# Nanobody swaps against a Cohaesibacter DUF3617 protein

An exposed phenylalanine, with an aspartate beside it, marks the site studied here on a DUF3617 family protein from Cohaesibacter. The site lies almost entirely on β-strands, and the binder is a 114-residue nanobody. All structures are computed, and each stated effect on binding reflects how a predicted interface is rated, with nothing measured.

Target sequence: MASLLKATLLLFGLMGLMTTSVAAQSESCVQSRTIGNWENPFAGNRSDLTKLEVRAICNDQTVPHIQIKAYTACAPRDCTWGRSIAHRFDDTSFQVSYRTFFAKRTVTVSINGKRMDAQVFDDYHDRRKPDEMRKFVLWKK

Starting nanobody: QVQLVESGGGLVQAEGSLRLSCLVSGDFQSVTLMGWYRQAPGKQREFVARIFNNDFITYADSVRGRFTISKDNSKKTLYLQMGSLQPEDTAVYYCRLYSGREYWGQGTQVTVSS

Numbering is sequential along each chain, not by an antibody scheme. At the start, the binder's T32, L33, F52 and Y98 gather around target F89, while its Y37, R50 and R96 engage target D90. Its CDR2 loop extends across the strands bearing target T108, S110 and Q119. Each step alters the template, meaning the best design so far, and is compared with it. Swaps always refer to binder residues.

## Step 1: F52S

Swapping F52 in CDR2 for serine ranks far worse. In the template, the ring rests against target F89 and T108, bridging separate strands. The variant has no reliable pose, probably because a small polar side chain cannot fill that space or cover its nonpolar surface.

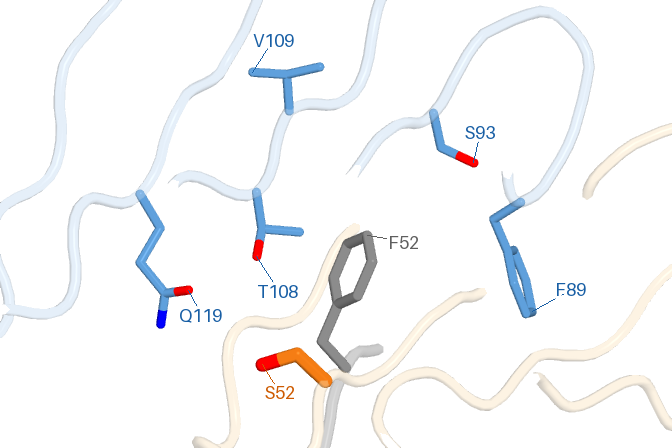
F52S near target F89, S93, T108, V109 and Q119, with the old side chain gray, the new one orange and target residues blue. Dashes in these pictures mark polar contacts in a single prediction; the description keeps to bonds found in a majority of the models.

## Step 2: T58I

T58I, also in CDR2, ranks far below the template. The threonine hydrogen-bonds to target S110 and lies against S110 and D117. Isoleucine keeps the branched shape but adds bulk and lacks the hydroxyl, a likely mismatch for these polar neighbors. No convincing complex is predicted.

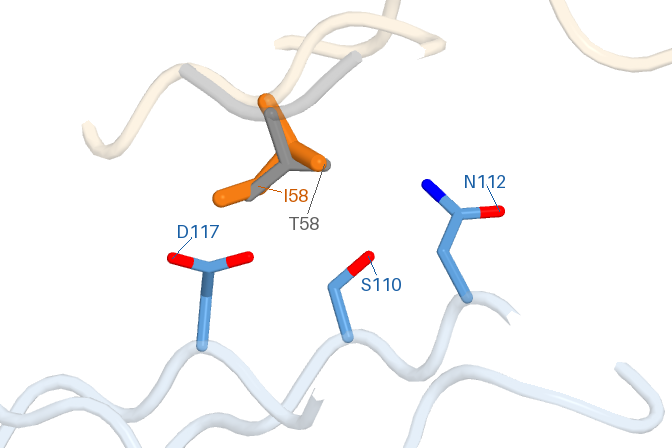
T58I beside target S110, N112 and D117.

## Step 3: T58R

Arginine at the same position also ranks far worse. It could in principle pair with target D117, yet the binder finds no dependable placement. Since both a nonpolar and a charged replacement fail, the position seems to need threonine's compact size, its short reach to target S110, or both.

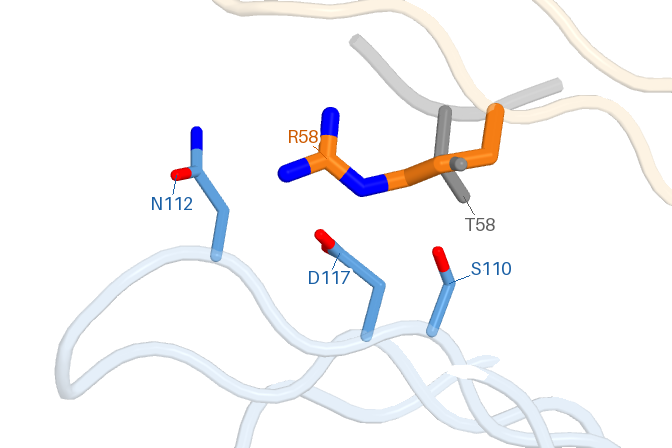
T58R beside target S110, N112 and D117.

## Step 4: M34L

With M34L in CDR1, the design ranks better and becomes the template. Neither side chain makes a lasting contact with the target, so the changes appear elsewhere. Binder R50 trades packing against target S93 for a hydrogen bond to it, F52 now leans on S93, and F56 reaches target K135. Binder N54 loses its hydrogen bond to target Q119. Leucine may alter how the nanobody's interior supports its loops, although the contacts do not establish a cause.

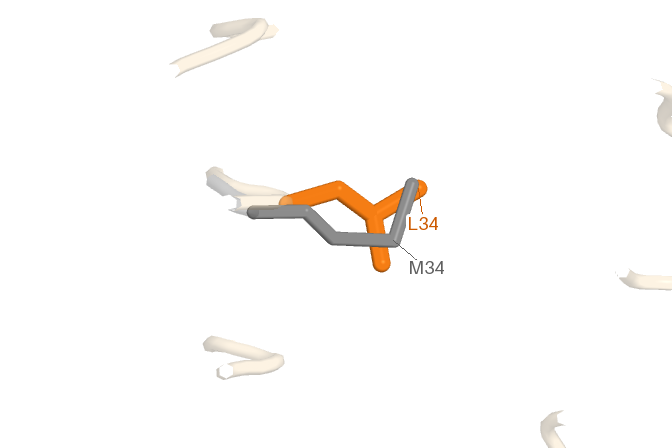
M34L, with no target residue close enough to draw.

## Step 5: L33V, R50L and N53S

Together, L33V, R50L and N53S rank far worse, and the predicted pose becomes uncertain. In the template, L33 sits against target F89, and N53 only grazes target Q95 and Q119. R50 forms a salt bridge with target D90 and hydrogen-bonds to T92, S93 and S110. Leucine can supply none of those polar interactions, which makes R50L the leading suspect, but this step does not separate the swaps.

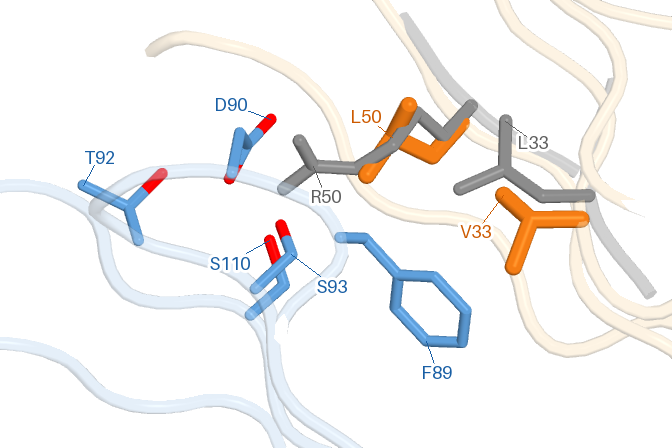
R50L and L33V with target F89, D90, T92, S93 and S110.

## Step 6: T32H, N54Y and F56T

The combination of T32H, N54Y and F56T ranks far worse. Beforehand, T32 touches target F89, N54 touches M133, and F56 spreads over T108, D117, A118, Q119 and K135. Threonine is too small to cover the same patch as that ring. With no trustworthy pose for the variant, however, the share of each swap is unclear.

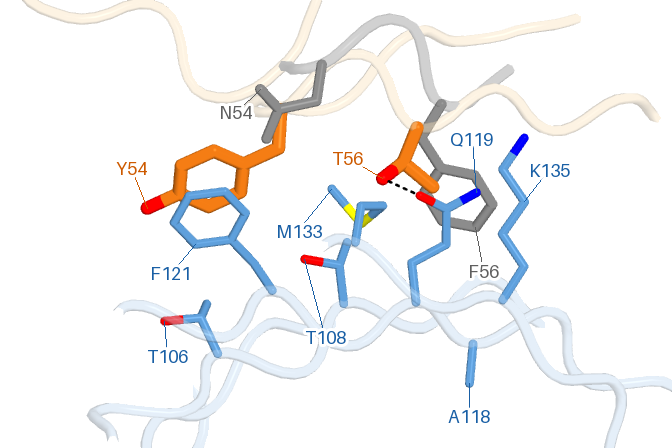
F56T and N54Y among target T106, T108, A118, Q119, F121, M133 and K135.

## Step 7: S30K, T32Y and L33F

Changing CDR1 with S30K, T32Y and L33F gives a design that ranks far worse and lacks a well-defined pose. S30 has no regular target partner, whereas T32 and L33 both meet target F89. Two added rings may crowd that phenylalanine, though an effect of the lysine cannot be excluded.

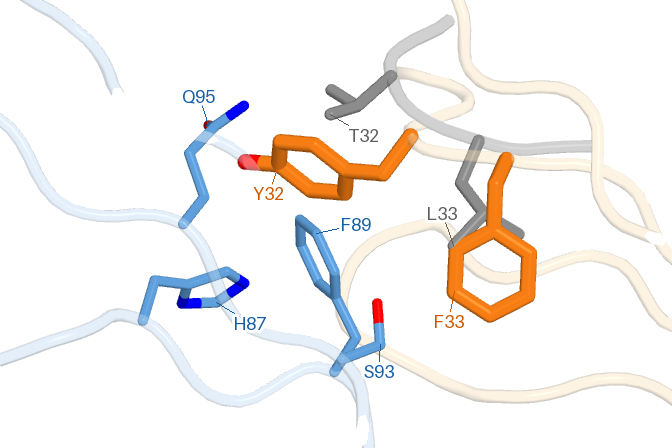
T32Y and L33F near target H87, F89, S93 and Q95.

## Step 8: N54G, Y59W and Y98D

N54G, Y59W and Y98D jointly rank better, and all three enter the template. Glycine at 54 gives up the contact with target M133. Y59 only brushes target N112, whereas W59 makes a backbone hydrogen bond to it. In CDR3, D98 stays against target F89 but loses the tyrosine's hydrogen bond and packing with H87.

Elsewhere, binder F47 meets target N112, and N53 gains hydrogen bonds to target T108 and Q119. Glycine's flexibility may let CDR2 settle closer to the strands, but the gain can be credited only to the set.

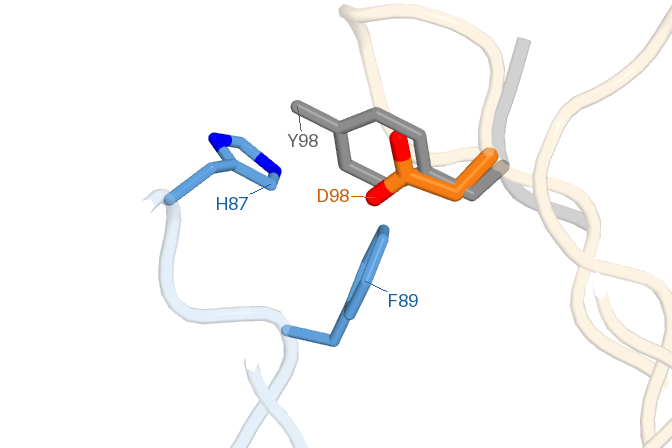
Y98D beside target H87 and F89.

## Step 9: R50N

On its own, R50N ranks far worse. Arginine's long, positive side chain pairs with target D90 while donating hydrogen bonds to T92, S93 and S110. Asparagine is polar but short and neutral, and no credible pose emerges. As with the leucine in step 5, the missing charge and reach offer the likeliest explanation.

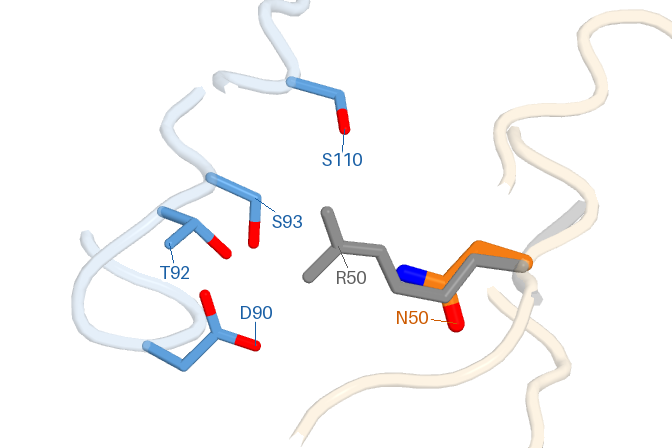
R50N, laid onto the earlier design's pose, with target D90, T92, S93 and S110.

## Step 10: W59Y

Reversing one swap from step 8 with W59Y leaves the ranking about the same, and the template keeps W59. Both residues hydrogen-bond to target N112 through the backbone, so the choice of ring seems to matter little. This suggests that the earlier gain owes more to N54G, Y98D or the pair.

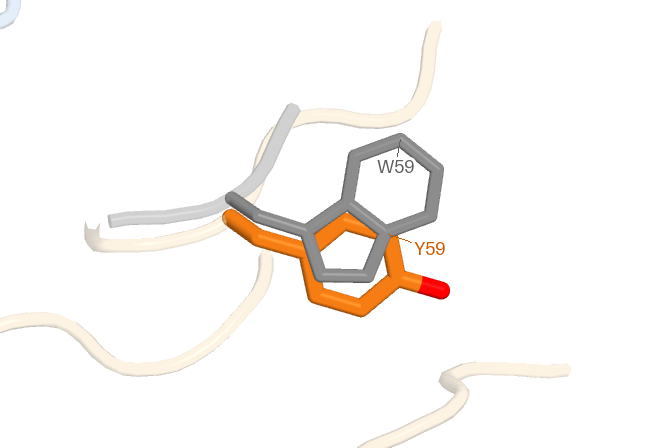
W59Y, with no target residue near enough to show.

## Step 11: D55Q

D55Q in CDR2 ranks far worse. The aspartate hydrogen-bonds to target Q119, lies against M133 and makes a backbone hydrogen bond with K135. Glutamine holds no persistent contact, and the binder shifts on the target. Binder D98 gains a hydrogen bond and packing with target H87. However, the hydrogen bonds from binder Y37 to target D90 and from R50 to S110 disappear, as does the contact of F47 with N112. The short, acidic side chain may help hold CDR2 in a shape that positions the rest of the interface.

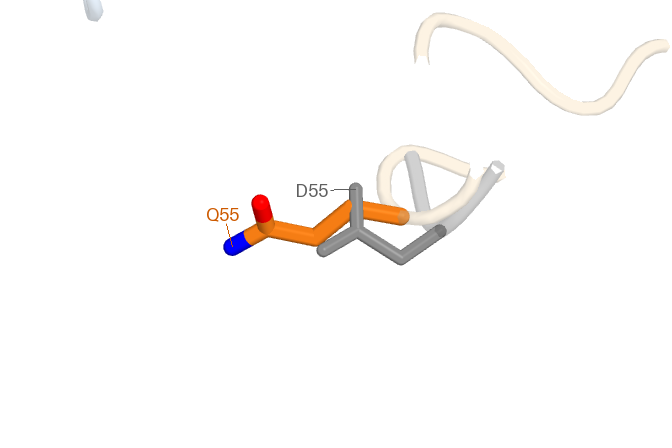
D55Q, with the old binder laid onto the new pose and no target residue close enough to draw.

## Step 12: G54Y

Tyrosine in place of G54 ranks better and is carried forward. Where glycine has no stable contact, Y54 packs against target F121, extending the interface to another aromatic residue. Binder D98 also gains a hydrogen bond to target H87. The new contacts apparently outweigh the loss of binder F47's contact with target N112 and of N53's hydrogen bonds to T108 and Q119. Tyrosine at 54 is therefore an unlikely sole cause of the drop in step 6, although the background differs.

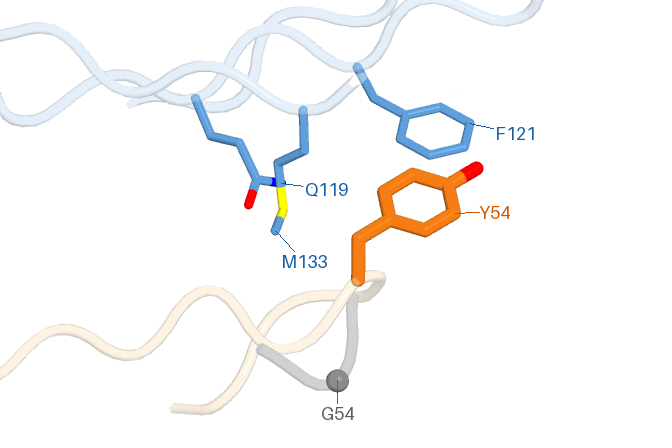
G54Y near target Q119, F121 and M133.

## Step 13: L33P

The CDR1 swap L33P ranks far worse. Proline still touches target F89, but its neighbor T32 no longer does. Binder N53 loses a hydrogen bond to target Q95, and D61 leaves target N112. New contacts from binder F56 to target K135 and from R64 to R115 do not compensate, and the latter brings like charges together. Proline restricts the backbone and lacks an amide hydrogen, so it may distort the loop even while keeping its own contact.

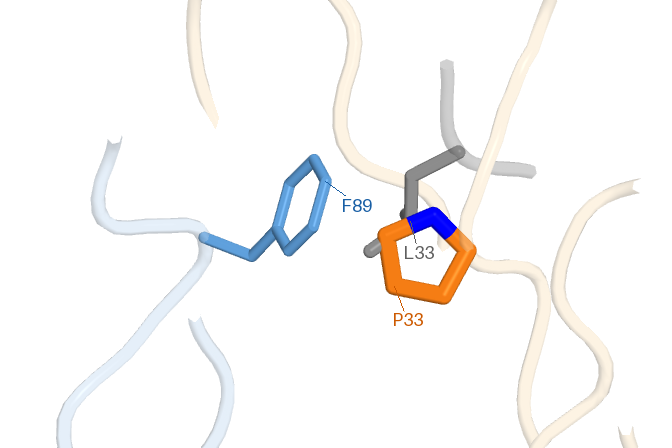
L33P against target F89.

## Step 14: T32Y

Tested alone, T32Y ranks about level with the template, which retains T32. Threonine and tyrosine both rest on target F89, and the larger ring adds no new partner. The position evidently has room to spare. This points toward L33F, S30K or the combination as the problem in step 7, with the caveat that the template has since changed.

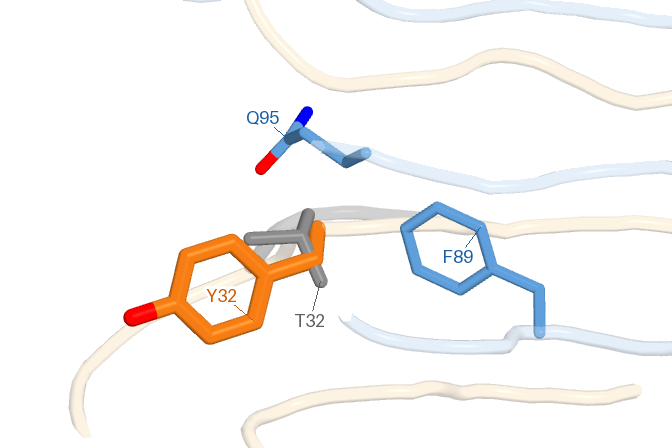
T32Y beside target F89 and Q95.

## Step 15: T32A, Y54N and R96D

A design carrying T32A, Y54N and R96D ranks far worse and cannot be placed with confidence. The swaps shrink the side chain at 32 that meets target F89 and remove the ring that meets target F121. They also replace CDR3's R96, which lies against F89 and hydrogen-bonds to its backbone. An aspartate there cannot normally donate that bond and may be repelled by nearby target D90. Earlier templates tolerate N54, so R96D is a plausible main cause, though it is not isolated.

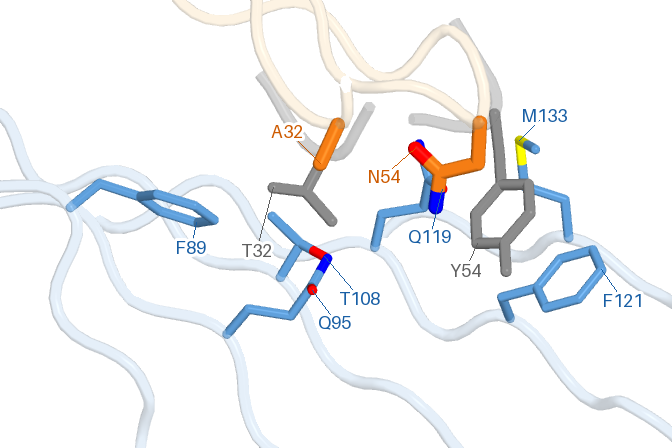
Y54N and T32A with target F89, Q95, T108, Q119, F121 and M133.

## Step 16: T32P, R50N and F52N

T32P, R50N and F52N together fall far below the template in rank, with no settled pose. Proline replaces a residue touching target F89. The asparagines remove R50's polar network around target D90 and F52's ring over F89, S93 and T108. The result agrees with steps 1 and 9, where losing either side chain is enough, and so says little about proline at 32.

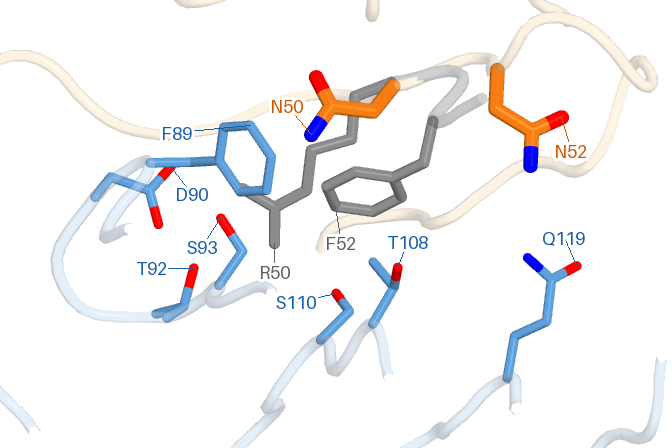
F52N and R50N, laid onto the earlier design's pose, with target F89, D90, T92, S93, T108, S110 and Q119.

## Step 17: F56T

F56T by itself ranks far worse. The phenylalanine covers target T108, D117, A118 and Q119, while the threonine variant yields no reliable complex. A broad, flat ring probably suits this patch because it can lie across the nonpolar portions of several side chains. This swap could be enough to account for step 6.

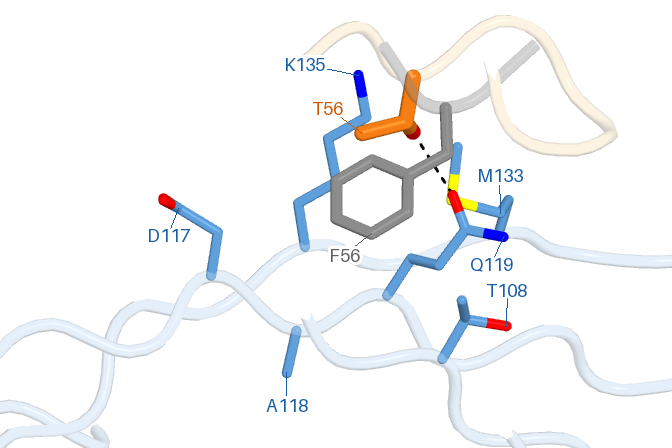
F56T near target T108, D117, A118, Q119, M133 and K135.

## The resulting design

The best design is the template from step 12. It differs from the start by M34L, N54Y, Y59W and Y98D, ranks far better, and has a confidently predicted interface.

Final nanobody: QVQLVESGGGLVQAEGSLRLSCLVSGDFQSVTLLGWYRQAPGKQREFVARIFNYDFITWADSVRGRFTISKDNSKKTLYLQMGSLQPEDTAVYYCRLDSGREYWGQGTQVTVSS

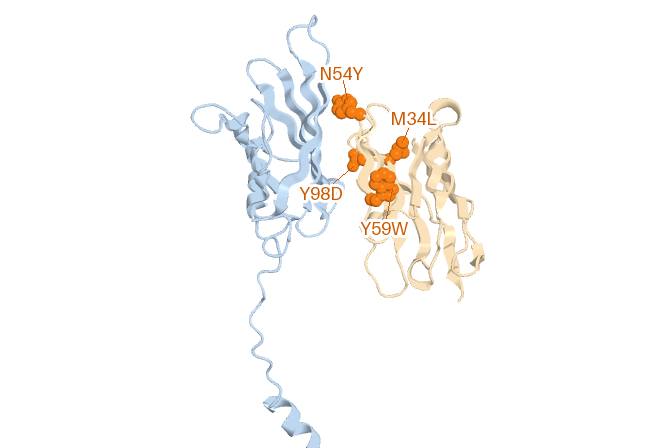
The whole final complex, with the target pale blue, the binder pale orange and side chains that differ from the start as orange spheres.

## What the target wants from a binder

The predictions favor an interface anchored on target F89 and D90 and carried largely by CDR2. Binder position 50 calls for arginine to pair with D90 and reach the nearby hydroxyls, with Y37 also bonding to D90. Positions 52 and 56 favor aromatic rings, one spanning target F89 and T108 and the other covering T108 and D117 to Q119. Tyrosine at 54 extends the packing to target F121, and threonine at 58 suits target S110.

Around target F89, the favored design keeps L33 and R96 and has D98 bonding to target H87, although R96 and D98 are never varied alone. Leucine at 34 appears to help indirectly. Aspartate at 55 is worth keeping, even though it is not among the final design's steady contacts. Position 32 accepts threonine or tyrosine, and position 59 accepts tyrosine or tryptophan.

The predictions argue against small polar residues at 52 or 56, loss of the arginine at 50, bulkier side chains at 58, glutamine at 55 and proline at 33.